# A minibinder on the β-sheet of Nosema frataxin

A tryptophan lay among the β-strands of this site on mitochondrial frataxin from Nosema, with a proline and two arginines sharing the surface offered to an 83-residue minibinder.

Target sequence: MPPLTKPNFSRMIDKAISLISDKFDPFHGDFSEDSGTLSINLKGIGEYLFNKQPSTLQLWGSSPLTGPCRFDLVEDKWIHSRKKIDLEKYINEEINKINSI

Starting binder: SEEELIEKVKRIALKVLSGYSGVEVNVSLDDTDPYYIEVLMVLKFRKGDKRFVVLKSFKVPKDKELDPKEAEDFIKYEVELAQ

The two are predicted to dock like this:
Amino acid sequence: MPPLTKPNFSRMIDKAISLISDKFDPFHGDFSEDSGTLSINLKGIGEYLFNKQPSTLQLWGSSPLTGPCRFDLVEDKWIHSRKKIDLEKYINEEINKINSI
Amino acid sequence: SEEELIEKVKRIALKVLSGYSGVEVNVSLDDTDPYYIEVLMVLKFRKGDKRFVVLKSFKVPKDKELDPKEAEDFIKYEVELAQ
């Protein structure tokens, strides 16, 4: 039997980057991408980092407020490895923390 | 405690990076594996006009304490490898 089609990691990363960019856009941060790492510098808050990890099919994140984390690709969703929430909920929780400062 | 482990790893990383500028160290833990605590690190530093970022992790068995020398050696290796 032929193997099942695997999820397109690159396409899922592009969706993650779009989601992250849209969520942070209202904060007018400095966005840059270098060597597979998205950097978002938020004045007065710090630097968010998101880095693709193709070998493990993961997205790594780093919050200046809550530290580093990882997201696993599960059924076409990015799921926080520890919290088990999806990427959108993680970003919303981070934004709530930013707005509470 | 988790806080003590995080602070210990941060202290070791700062020691390793003492010769660099622009140093930032962020550490968190992932304890979802039944046998290991995974220590996640983001290390930012500068040497000259170049900026480096290291995103790496290592595992500590839950039935053992962190070996500071092993952690230091791992961090040194990753910092050297990034350059």

Structures and outcomes were computed rather than measured, each effect resting on a structure predictor's score for the interface.

In the starting model, the binder's three strands covered target Trp60 and Pro68. Its acidic residues paired with target Arg70 and Arg82, and its basic ones with target Glu47. Each trial made one substitution in the parent, the best design so far.

## Around Trp60 and Arg70

Trial 1, L40M, gave a poorer predicted binder. On the binder's second strand, Leu40 had rested against target Trp60, Pro68, Cys69 and Arg70, whereas methionine reached only Pro68 and Cys69. Binder Ser28 and Asp30 also lost hydrogen bonds and Glu2 its salt bridge, although Asp30 gained contact with target Arg82. The branched leucine probably seated the sheet better than the more flexible methionine.

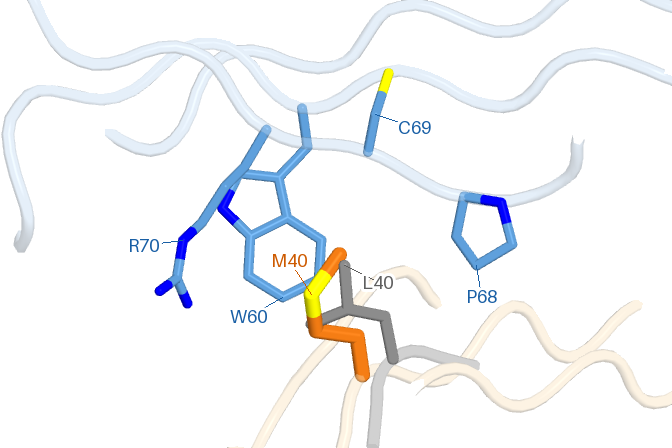
L40M beside target Trp60, Pro68, Cys69 and Arg70, with the old side chain gray, the new one orange and target residues blue. Each close-up shows one of several predicted models, with close polar atoms joined by dashes; the discussion ignores those that don't recur across predictions.

With D30Y in trial 2, predicted binding was far weaker. Asp30, on the binder's first strand, had formed a salt bridge with target Arg70 and a hydrogen bond with Ser81. The variant could not be placed reliably, but a bulky neutral ring was presumably a poor substitute for a small carboxylate beside arginine.

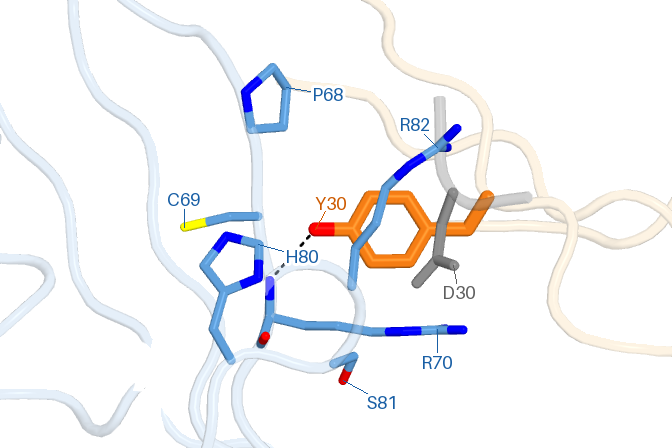
D30Y with target Arg70, Ser81, Arg82 and their neighbours.

Trial 3, E38W, was predicted to be damaging. Glu38, on the second strand, had been the binder's other acidic partner for target Arg70. Again no trustworthy arrangement emerged, so lost charge and added bulk both remained possible causes.

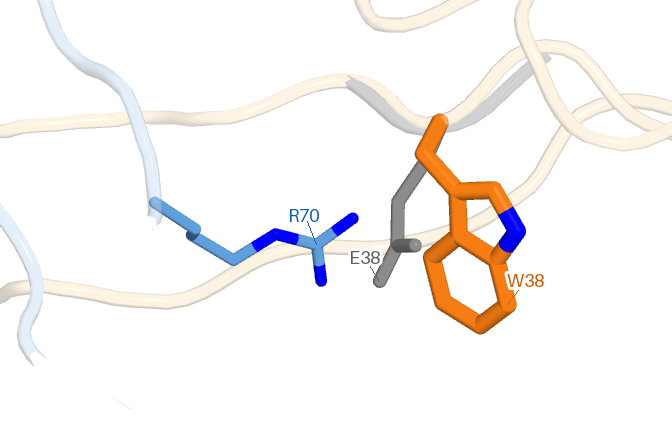
E38W laid onto the parent's pose, beside target Arg70.

In trial 4, K56W was inferior by the score. Lys56, on the binder's third strand, had only grazed target Trp60, and the variant's placement was uncertain. The contacts did not explain the loss.

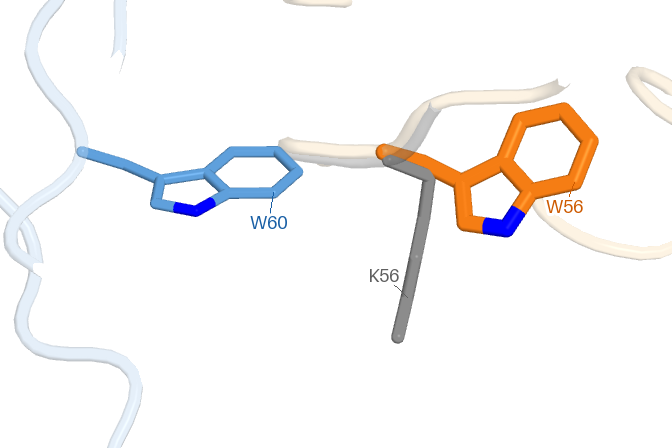
K56W near target Trp60.

## Around Pro68

Trial 5, N26Q, was predicted to bind better and became the parent. On the binder's first strand, Asn26 had scarcely reached target Pro68. Glutamine hydrogen-bonded to target Ser62 and the backbone of Ser63, and lay against Gly67. Its extra methylene apparently brought the same amide within range of these polar groups.

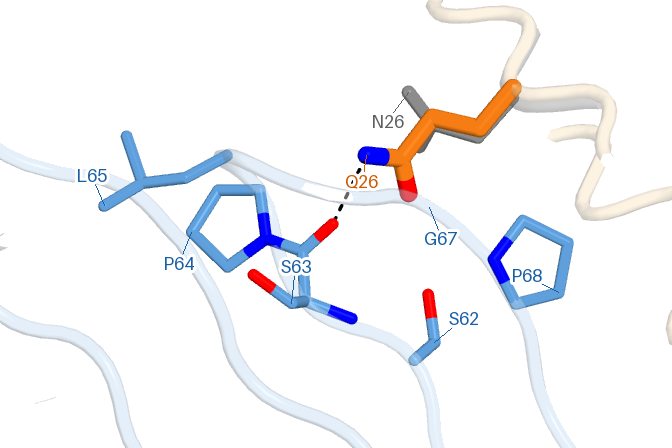
N26Q with target Ser62, Ser63, Gly67 and Pro68.

M41I, in trial 6, was predicted to be tolerated but was not kept. Met41, on the binder's second strand, had brushed target Trp60 and Pro68, and isoleucine made no lasting contact. Binder Glu38 settled against target Arg70 while Leu40 left Trp60, with little net effect.

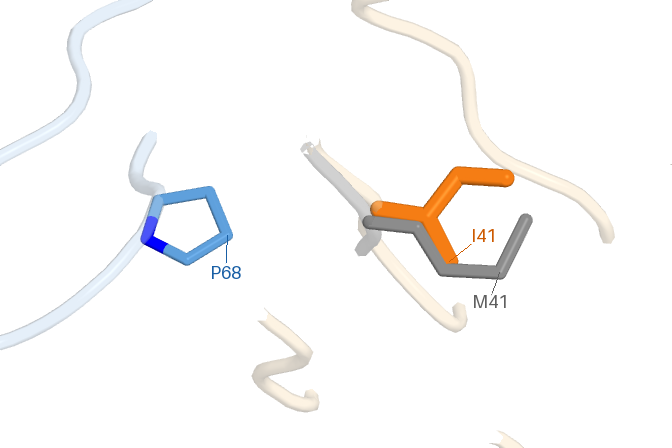
M41I near target Pro68.

Trial 7, V42L, left predicted binding about the same, and the parent stood. This second-strand binder side chain exchanged target Pro68 for Leu49, and binder Leu40 again lost Trp60. One nonpolar contact seemed to serve about as well as the other.

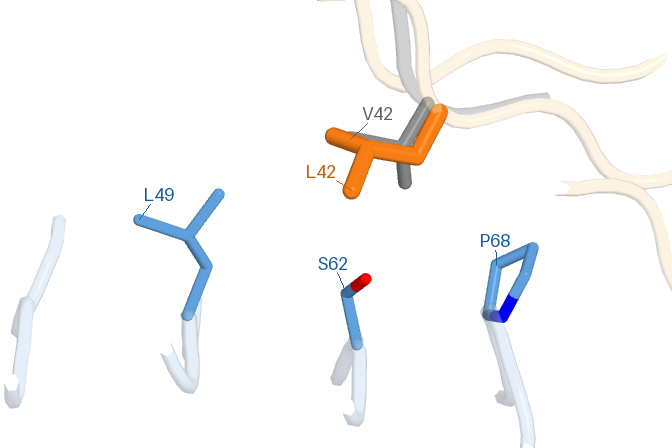
V42L among target Leu49, Ser62 and Pro68.

## Across the target's strands

In trial 8, L55F was far superior by the score and was carried forward. Leu55, on the binder's third strand, had contacted only target Trp60. Phenylalanine kept that contact and spread onto Thr37, Leu49 and Asn51, while binder Gln26 gained contact with target Pro68. The broad, flat ring probably buried a stretch of sheet that leucine could not cover.

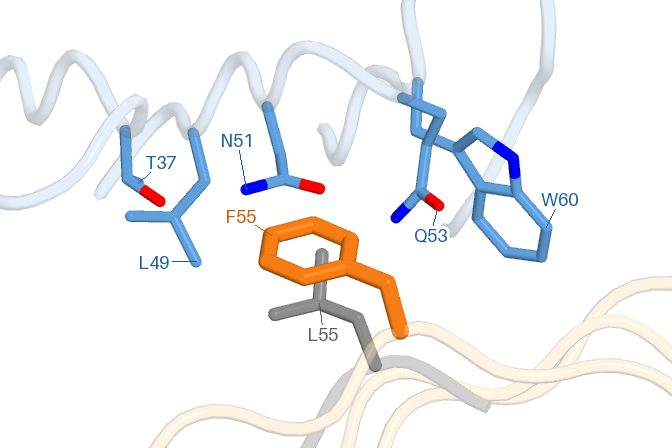
L55F with target Thr37, Leu49, Asn51 and Trp60.

Predicted binding was weaker after E38Q in trial 9. The binder's glutamine still lay against target Arg70, but the salt bridge was gone. Since the two side chains are nearly the same shape, this pointed to the charge itself, consistent with the earlier tryptophan result at this position.

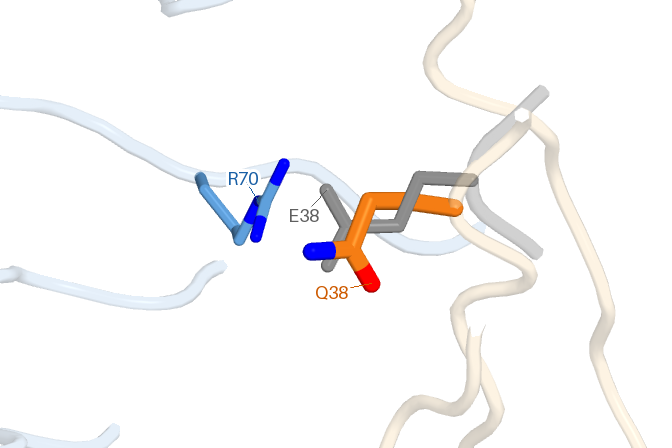
E38Q beside target Arg70.

Trial 10, K44V, was predicted to be advantageous and supplied the next parent. Lys44, on the binder's second strand, had paired with target Glu47 and leaned on Leu49, whereas valine only skimmed Leu49. The contacts therefore did not account for the gain. Valine's preference for β-strands may have helped, and binder Arg51 remained to pair with Glu47.

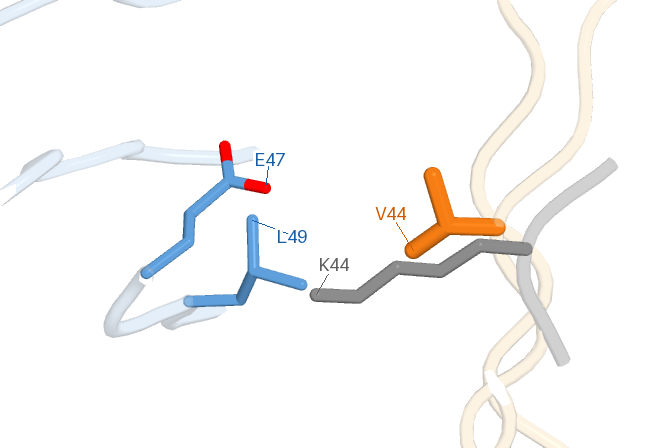
K44V with target Glu47 and Leu49.

## The rim of the site

E2D made little difference by the score in trial 11 and was not retained. Glu2, on the binder's first helix, had formed a salt bridge with target Arg82, while the shorter aspartate held no persistent contact. That pair seemed dispensable, perhaps because binder Leu29, Asp31 and Thr32 also engaged Arg82.

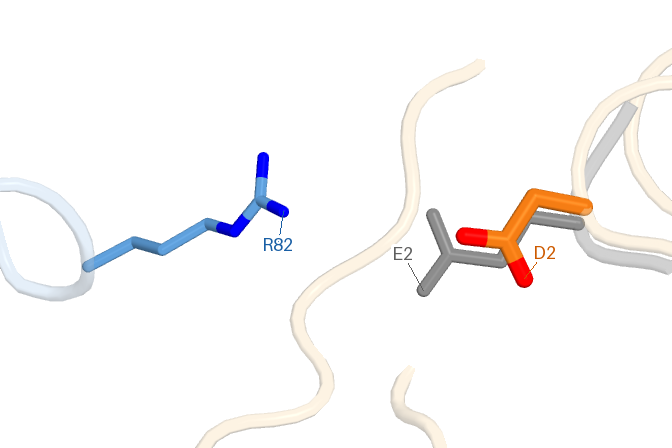
E2D near target Arg82.

Trial 12, Q26E, was predicted to bind about as well as the parent, which stayed in place. By then binder Gln26 was modelled simply resting on target Pro68, without its earlier hydrogen bonds, and glutamate did likewise. Taken with asparagine, this suggested that reach mattered more here than charge or any particular hydrogen bond.

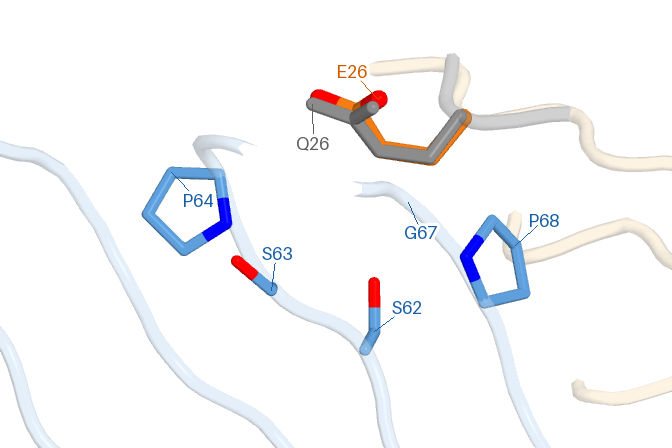
Q26E with target Ser62, Ser63, Gly67 and Pro68.

R51M produced a poorer predicted binder in trial 13. Arg51, on the binder's third strand, had formed a salt bridge with target Glu47, and neutral methionine found no stable partner. With Lys44 already replaced, the substitution probably left that acid without a countercharge from the binder.

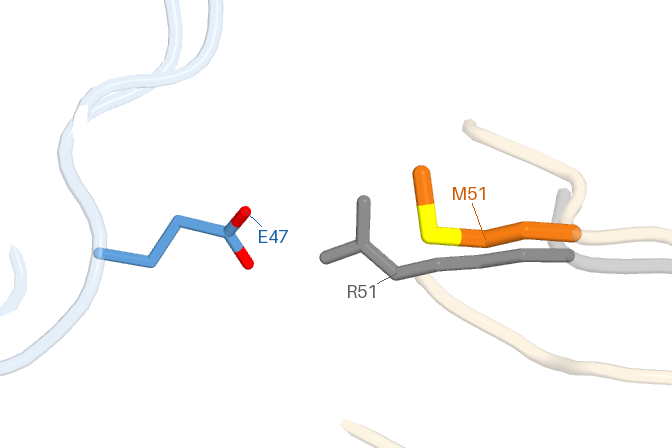
R51M near target Glu47.

## The binder's strands and a connecting loop

In trial 14, F55Y was predicted to bind far worse. The binder's tyrosine retained target Asn51 and Trp60 but lost Thr37 and Leu49. A hydroxyl needs room and, if buried, a hydrogen-bond partner, so it may have displaced the ring. Both leucine and tyrosine thus covered less of this patch than phenylalanine.

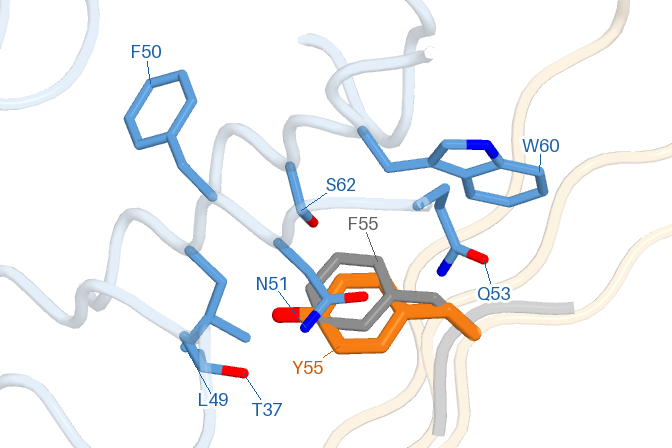
F55Y with target Thr37, Leu49, Asn51, Trp60 and their neighbours.

Trial 15, S28E, was inferior by the score. Ser28, on the binder's first strand, had both touched target Pro68 and hydrogen-bonded to its backbone, and glutamate kept only the contact. A backbone carbonyl needs a donor, which serine supplies and a carboxylate cannot, and this likely explained the loss.

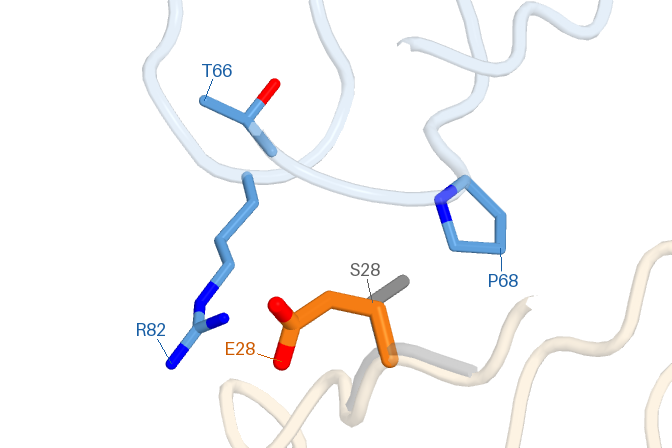
S28E with target Thr66, Pro68 and Arg82.

K56P, in trial 16, was predicted to be damaging. The faint contact with target Trp60 vanished, and although binder Ser57 gained a hydrogen bond to target Arg70, Asp30 lost its salt bridge there. Binder Leu40 also left target Trp60, and Phe55 left Leu49. Proline lacks a backbone NH and may have distorted the third strand. With tryptophan also unfavorable, position 56 seemed to matter indirectly, through the binder's own structure.

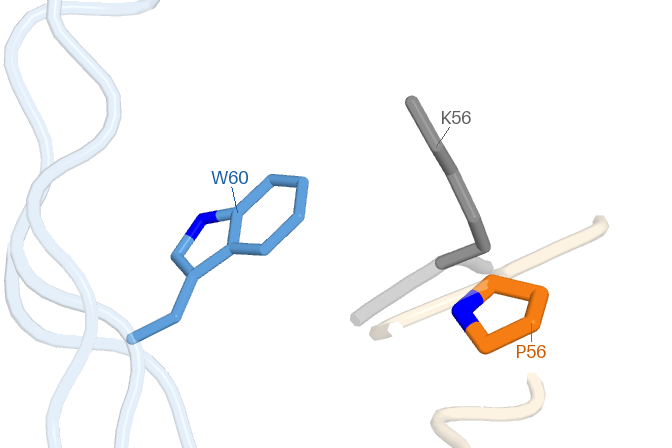
K56P near target Trp60.

Trial 17, D49N, was neutral by the score and was not adopted. In this binder loop, neither aspartate nor asparagine engaged the target consistently, so removing the charge presumably had little to disturb.

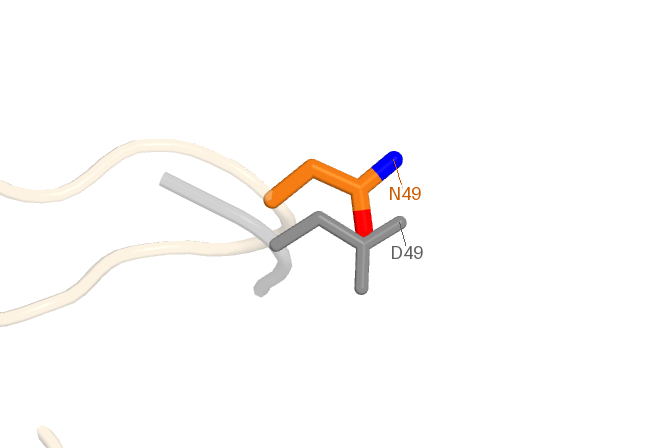
D49N, with no target residue close enough to be drawn.

## What the site asked of a binder

The best design combined N26Q, K44V and L55F. It was a far better predicted binder than the start, with a confidently modelled interface.

Final binder: SEEELIEKVKRIALKVLSGYSGVEVQVSLDDTDPYYIEVLMVLVFRKGDKRFVVFKSFKVPKDKELDPKEAEDFIKYEVELAQ

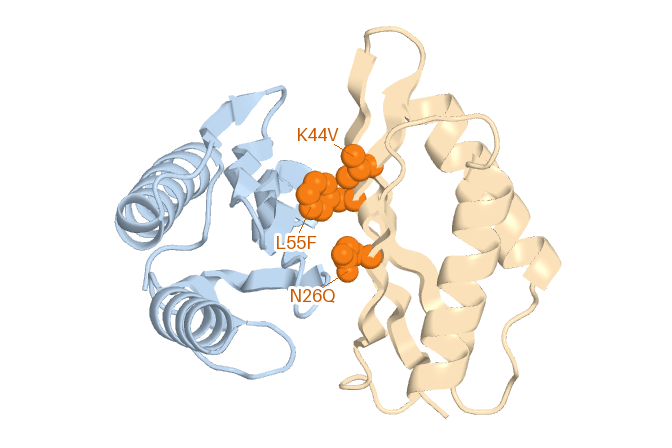
The whole final complex, with the target pale blue, the binder pale orange and the side chains that differ from the start as orange spheres.

The predictions favored a nonpolar centre, with phenylalanine at binder position 55 spanning target Thr37, Leu49, Asn51 and Trp60, and leucine at 40 against Trp60 and Pro68. Around it they favored acids at binder positions 30 and 38 for target Arg70, arginine at 51 for Glu47, and a small hydrogen-bond donor at 28 for the Pro68 backbone. Binder position 26 did best with a side chain of glutamine's length, and 44 did better with valine than lysine, while 2, 41, 42 and 49 tolerated the conservative substitutions tried.

They disfavored a ring hydroxyl at 55, methionine at 40, glutamate at 28, tryptophan or proline at 56, and loss of charge at 30, 38 or 51. Salt bridges had to be judged individually: those three appeared to support predicted binding, whereas the ones from binder positions 2 and 44 could be given up.